The target is the flagellar assembly protein FliW from an unclassified Curtobacterium, possibly a single domain of it: MTTTALTFPTPIAGLSPLRDYTLAPVPDTDGVYALQSVDRPEIRFHILNAATHIPAYQPLPNTDDLDVFVIVTAQRGHDRLHVNLLAPIVVNRTAGTAEQVILPDPDRYPLDVPLTDLIAA

The starting binder is a 126-residue nanobody: QVQLVESGGGLVQAGDSLRLSCAASGRTFSTSDFGWFRQALGKEREFVAVIWWLDDGTYYTDSVKGRFTISRDNAKNTVYLQMNSLKPEDTAVYYCARASRSPGAYVIDEDEYDYWGQGTQVTVSS

This is the structural model for those sequences.
Amino acid sequence: MTTTALTFPTPIAGLSPLRDYTLAPVPDTDGVYALQSVDRPEIRFHILNAATHIPAYQPLPNTDDLDVFVIVTAQRGHDRLHVNLLAPIVVNRTAGTAEQVILPDPDRYPLDVPLTDLIAA
Amino acid sequence: QVQLVESGGGLVQAGDSLRLSCAASGRTFSTSDFGWFRQALGKEREFVAVIWWLDDGTYYTDSVKGRFTISRDNAKNTVYLQMNSLKPEDTAVYYCARASRSPGAYVIDEDEYDYWGQGTQVTVSS
């Protein structure tokens, strides 16, 4: 996958009025990307394709032609990456658009989960 | 506990190059974002550059773009700032800092950094 321009018709929460981003694959990884603001390039997220890394995470109905991503954070320790399951980023690559979706059940979809807990099944 | 120690500062002429090093101790080097900041005499400390841990992506303040390069070596637990075409206005104490978590949406804000080095003086004479 190559670098793609994306527009968020509704800005990411807390980042109004930023709407234009680039989505770029991280070299030598599979399903890992940098999402970076065009207008404020110091604003940058690392995101994982859920279908690639967390296939059991299917929080939305049929998403044909959509990619679901989760934001990744580094915590203490090298092997403890954490992901945000509560607020996935949904990308429509055909339309060139993206949306952050806040899910309704934080007990089922926690904000901050060690990635290794999700892939050990 | 993390310690950051800067080195490589000194007195140089305008147009010269210097390379600063920031040796990091502690357990989280390869999963941390690092920044360089600088403080000129009588001014507030300002952001210079950041390197993101996941893909070594970088971002620079406008006044140093094209002249300065931040990089890192995970095997040596060291962050570098290569400073080319130095100008007298680059004169400052340079600080290395580690972000308190990644990714920081506000990497230019010094409050996003939890560990700081002691600083190394760079003086550029005309």

Numbering is sequential along each chain and follows no antibody scheme. The site spans strand residues of the target, including Val32, Arg44, His46, Thr73, Ala74 and Leu81, and loop residues such as Val26, Pro41 and Glu42. The binder meets it with CDR2 and CDR3. All structures here are predicted, and every effect comes from comparing computed interfaces, with nothing measured.

## Design 1: L54I and G104P

In CDR2, Leu54 packs against target Val26, Val32 and His46, while Gly104 in CDR3 grazes Glu42. With both edits, the binder is predicted to outperform the starting design, and it becomes the running best. Ile54 keeps Val26 and His46 but loses Val32, and Pro104 only brushes Arg44. Proline may stiffen CDR3, although this comparison cannot separate the two edits.

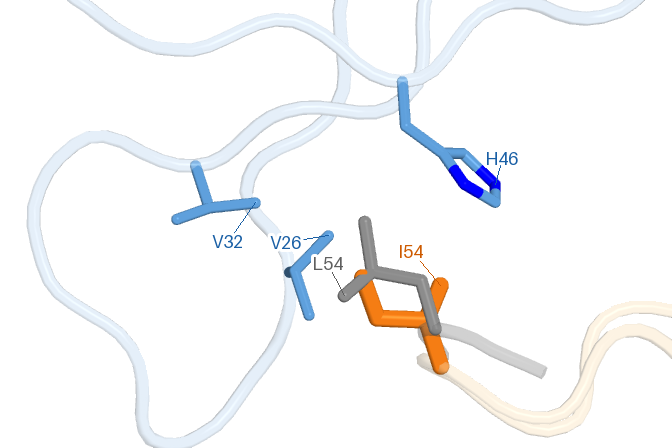
L54I beside target Val26, Val32 and His46, with the old side chain gray, the new one orange and target residues blue. Each close-up shows one of several predicted models, with close polar atoms joined by dashes; a bond that most other predictions lack is treated as absent in the text.

## Design 2: G57R

Gly57 in CDR2 lies just within reach of target Arg44. There is reason to expect that G57R makes binding much weaker. No reliable pose emerges, and the edit is dropped. A long, positive side chain probably crowds this spot and repels Arg44.

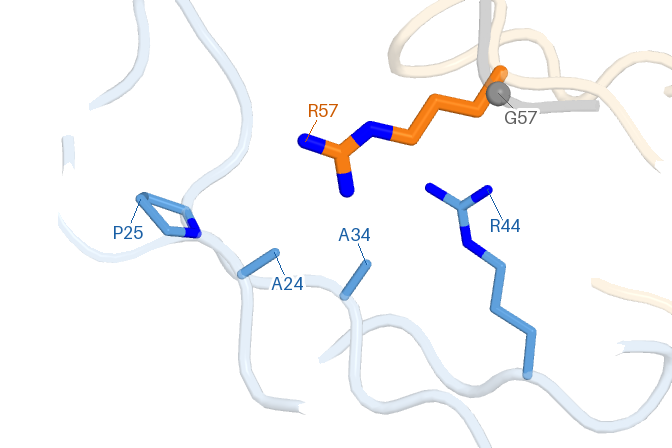
G57R with target Ala24, Pro25, Ala34 and Arg44.

## Design 3: I54H, G57H and Y59L

All three edits fall in CDR2. Ile54 contacts target Val26 and His46, Gly57 skirts Arg44, and Tyr59 rests on Pro41 and Glu42, hydrogen bonding to the latter. Our model estimates that the combination sharply diminishes binding, so it is set aside. The binder cannot be placed with confidence. Added polarity at 54, bulk at 57 and the missing hydroxyl at 59 could each contribute.

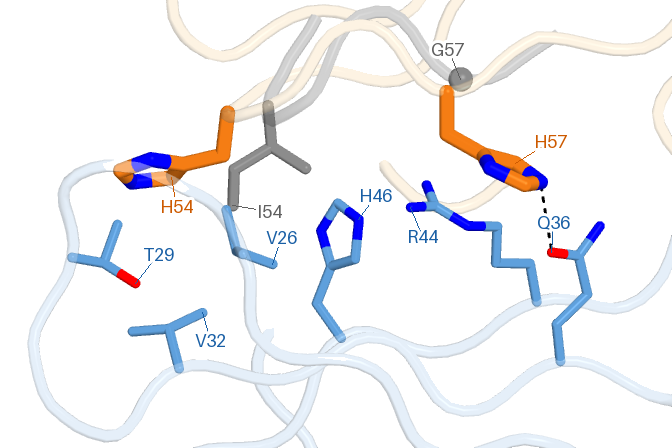
I54H and G57H among target Val26, Val32, Gln36, Arg44 and His46.

## Design 4: Y59H and S100N

Tyr59 engages target Pro41 and Glu42, and Ser100 in CDR3 forms a backbone hydrogen bond with Arg76. As long as both edits are included, the binder is expected to fall far short of the running best, and neither is kept. Its pose is uncertain. The shorter histidine may fail to reach Glu42, or asparagine may disturb the backbone pairing.

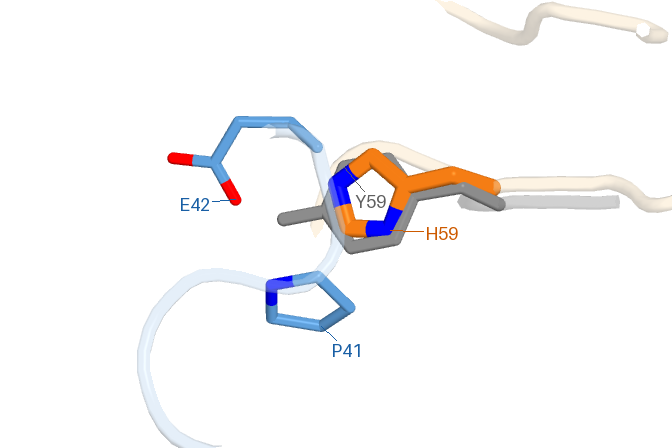
Y59H next to target Pro41 and Glu42.

## Design 5: I54Q, S100G and D114E

Ile54 sits on target Val26 and His46. Ser100 and Asp114, both in CDR3, hold Arg76 through a backbone hydrogen bond and a salt bridge, respectively. Relative to the running best, these edits make a far poorer predicted binder and are discarded. No dependable complex forms in the model. Glutamine may suit the nonpolar Val26 poorly, glycine may loosen the loop, and glutamate may misalign the salt bridge.

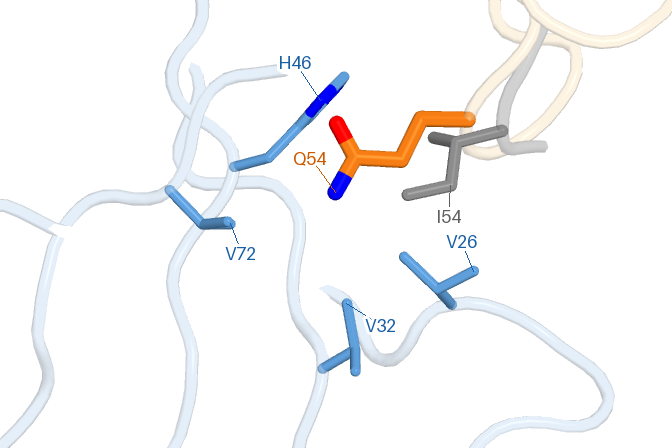
I54Q laid onto the earlier pose, with target Val26, Val32, His46 and Val72.

## Design 6: Y59W and S102M

Tyr59 donates a hydrogen bond to target Glu42, and the backbone of Ser102 in CDR3 pairs with that of Ala74. Assessed together, the edits leave the binder far behind the running best in predicted binding, and both are dropped. The model finds no convincing pose. Either enlarged side chain could upset a closely spaced hydrogen bond.

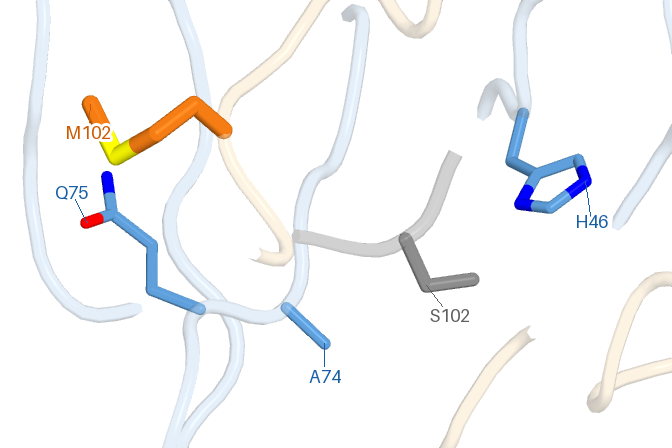
S102M laid onto the earlier pose, with target His46, Ala74 and Gln75.

## Design 7: Y106R

Tyr106 in CDR3 hydrogen bonds to target Arg40 and packs against Arg40, Glu42 and Ile43. There is reason to expect that Y106R makes binding stronger, and the edit is carried forward. Arg106 gives up those interactions and puts a positive charge near Arg40, so the contacts do not explain the gain.

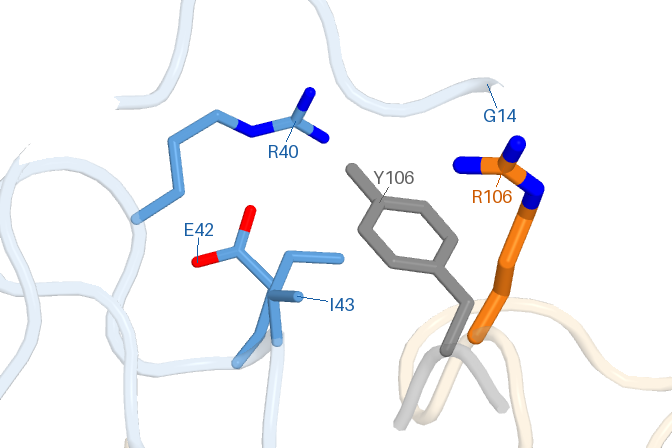
Y106R with target Gly14, Arg40, Glu42 and Ile43.

## Design 8: P104G

This edit restores the original glycine in CDR3, where Pro104 has no persistent contact with the target. Our model estimates that P104G greatly diminishes binding, so proline stays. The variant lacks a trustworthy pose. Because only this residue changes, proline evidently matters here, probably by holding the loop in a shape that fits the site.

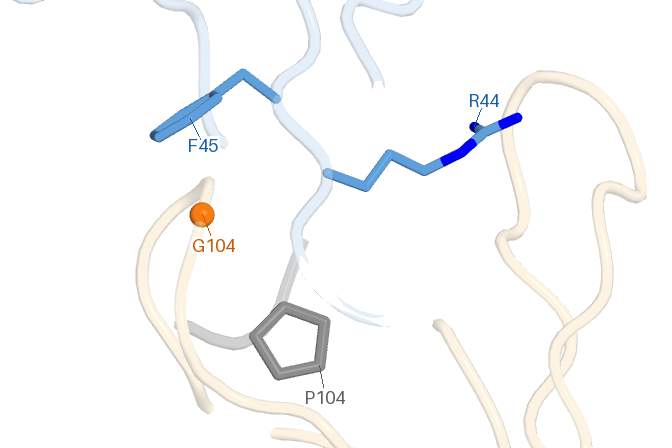
P104G laid onto the earlier pose, with target Arg44 and Phe45.

## Design 9: W53L

Trp53 in CDR2 lightly touches target Ala74, and in the starting complex it packs against Leu81. With W53L included, the binder is expected to trail the running best by a wide margin, and tryptophan is retained. The binder's position becomes uncertain. So faint a contact hardly explains this, but the large ring may support the neighboring loops or cover surface that leucine cannot.

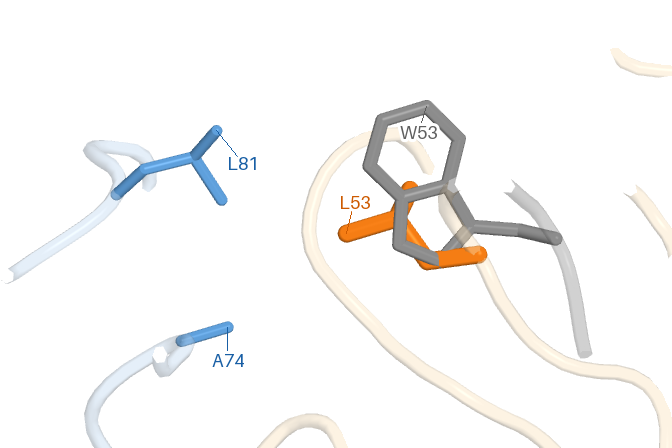
W53L near target Ala74 and Leu81.

## Design 10: R98V

Arg98, at the base of CDR3, makes glancing contact with target His78. Relative to the running best, R98V makes a better predicted binder and is adopted. Val98 packs against target Arg76. The edit plausibly helps by removing a positive charge near that arginine and offering it a compact nonpolar surface.

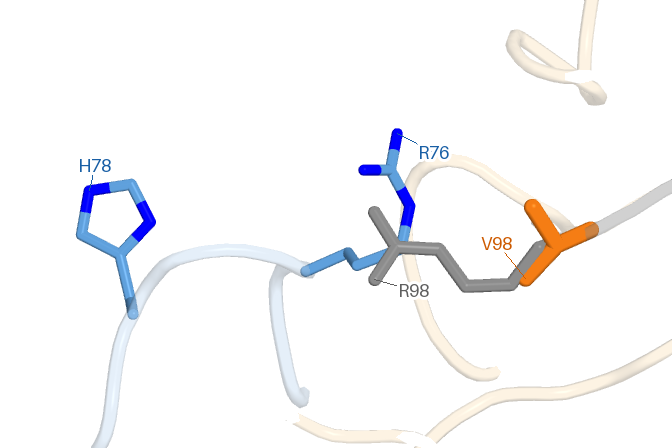
R98V with target Arg76 and His78.

## Design 11: A99P, P104G and D114P

Within CDR3, the backbone of Ala99 hydrogen bonds to target Arg76, Asp114 forms a salt bridge with the same residue, and Pro104 has no stable partner. Assessed as a set, the edits are predicted to underperform the running best severely and are not kept.

Neither new proline maintains a target contact, and Gly104 merely brushes Ile43 and Phe45. Binder Trp52, Trp53 and Ile54 gain packing on Glu42, Leu81 and Val72, respectively. However, Ile54 leaves Val26, and the hydrogen bonds from Tyr59 to Glu42 and from Ser100 to Arg76 disappear. Releasing Arg76 and loosening the loop are both plausible causes.

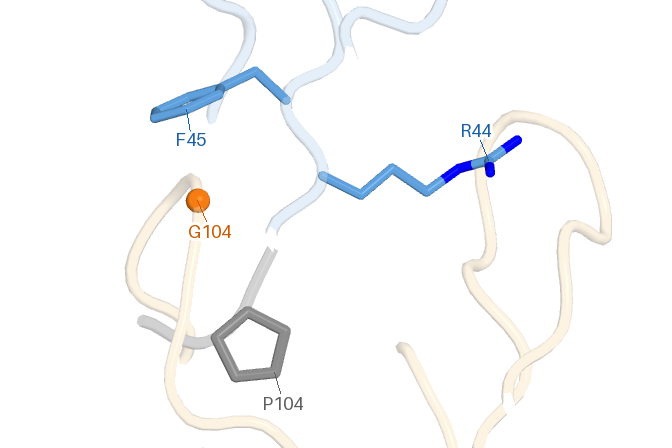
P104G, with the old binder laid onto the new pose, beside target Arg44 and Phe45.

## Design 12: P104G

The glycine reversion now comes alone in the Val98 background, where Pro104 still makes no lasting target contact. There is reason to expect much weaker binding, and the running best stands. As in design 8, no credible pose results, which reinforces the inference that proline acts through loop shape.

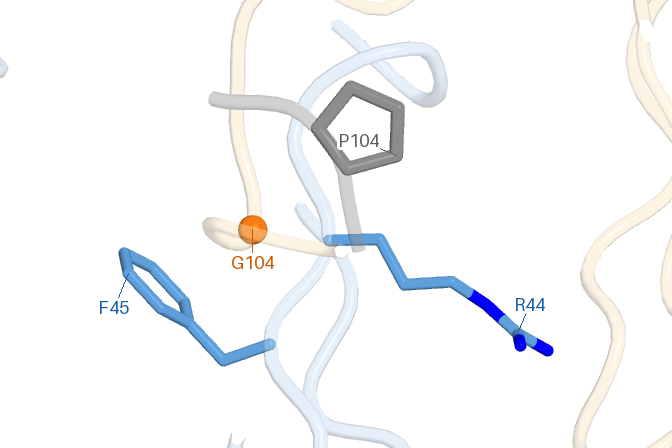
P104G overlaid on the earlier pose, near target Arg44 and Phe45.

## Design 13: G57A, A99P and R106H

Gly57 grazes target Arg44, the Ala99 backbone bonds to Arg76, and Arg106 has no consistent partner. Our model estimates that the three edits boost binding, and all are carried forward.

Ala57 still just reaches Arg44, Pro99 loses the hydrogen bond, and His106 lightly meets Leu15 and Ile43. Binder Pro103 gains packing on Thr73. A stiffer CDR3 or less positive charge near target Arg40 may help, but no single edit can be credited. A methyl group at 57 and proline at 99 are at least tolerated here.

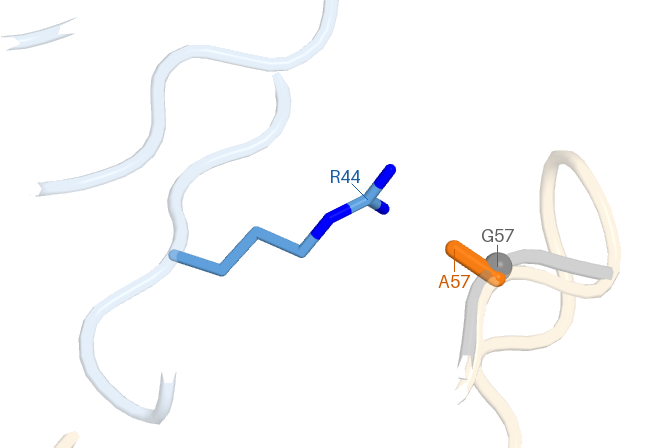
G57A beside target Arg44.

## Design 14: R101D

Arg101 in CDR3 lies against target Gln75 and forms a salt bridge with Asp112. As long as R101D is included, the binder is expected to do far worse than the running best, so arginine remains.

Asp101 pairs with target Arg76 instead. Binder Arg27 gains contacts with Gly77, and Asp55 replaces Ile54 on Val26, while Pro103 loses His46. The new salt bridge apparently cannot make up for the lost link to Asp112 and the shifted packing.

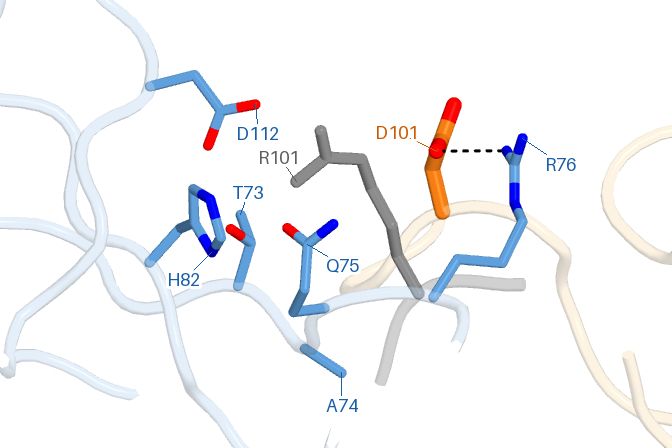
R101D with target Ala74, Gln75, Arg76 and Asp112.

## Design 15: S102Y

Ser102 pairs with target Ala74 through its backbone. Relative to the running best, S102Y makes a much poorer predicted binder and is rejected.

Tyr102 keeps the pairing, hydrogen bonds to His46 and packs against His46, Val72, Thr73 and Ala74. Binder Asp55 also gains Val26 and His46, but Ile54 loses Val26 and Pro103 loses His46. The ring seems to displace existing packing despite adding contacts, and similar crowding could apply to methionine in design 6.

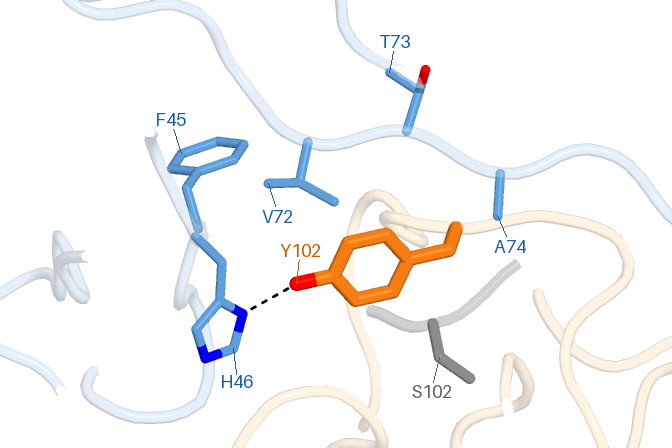
S102Y among target Phe45, His46, Val72, Thr73 and Ala74.

## Final design and target preferences

Design 13 is the overall best: QVQLVESGGGLVQAGDSLRLSCAASGRTFSTSDFGWFRQALGKEREFVAVIWWIDDATYYTDSVKGRFTISRDNAKNTVYLQMNSLKPEDTAVYYCAVPSRSPPAHVIDEDEYDYWGQGTQVTVSS

It differs from the start by L54I, G57A, R98V, A99P, G104P and Y106H. Its modelled interface is confident, and its predicted binding is far better than that of the starting design.

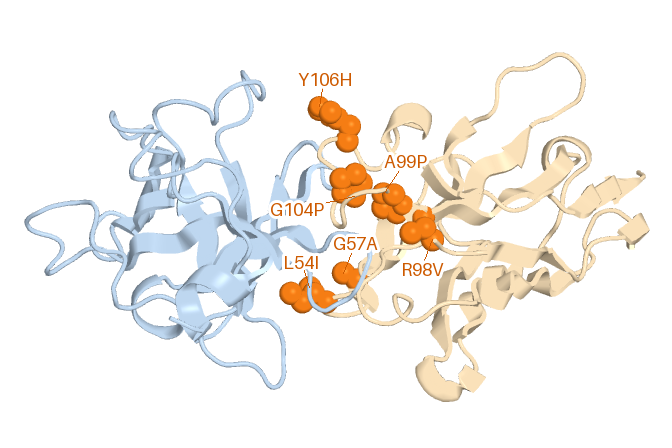
The final complex, with the target pale blue, the binder pale orange and side chains that differ from the start as orange spheres.

In CDR2, the predictions favor aromatic and nonpolar packing. Trp52 covers target Glu42, Arg44 and His46, Trp53 covers Ala74 and Leu81, and Ile54 meets Val26 and His46. Asp55 pairs with Arg44, and Tyr59 rests on Pro41 while bonding to Glu42. Every replacement of Ile54 or Tyr59 fares badly, though always alongside other edits.

In CDR3, they favor complementary charges, with Arg101 facing target Asp112 and Asp114 facing Arg76, which Tyr115 also engages. A small residue at 102 allows backbone pairing with Ala74 while Pro103 packs on His46 and Thr73, and Val107 and Ile108 lie against Glu42. Valine is preferred to arginine at 98, and proline to glycine at 104, even without direct contact.

The predictions argue against a bulky or positive residue at 57, a smaller side chain at 53, an acid at 101, a large residue at 102 and added flexibility at 104.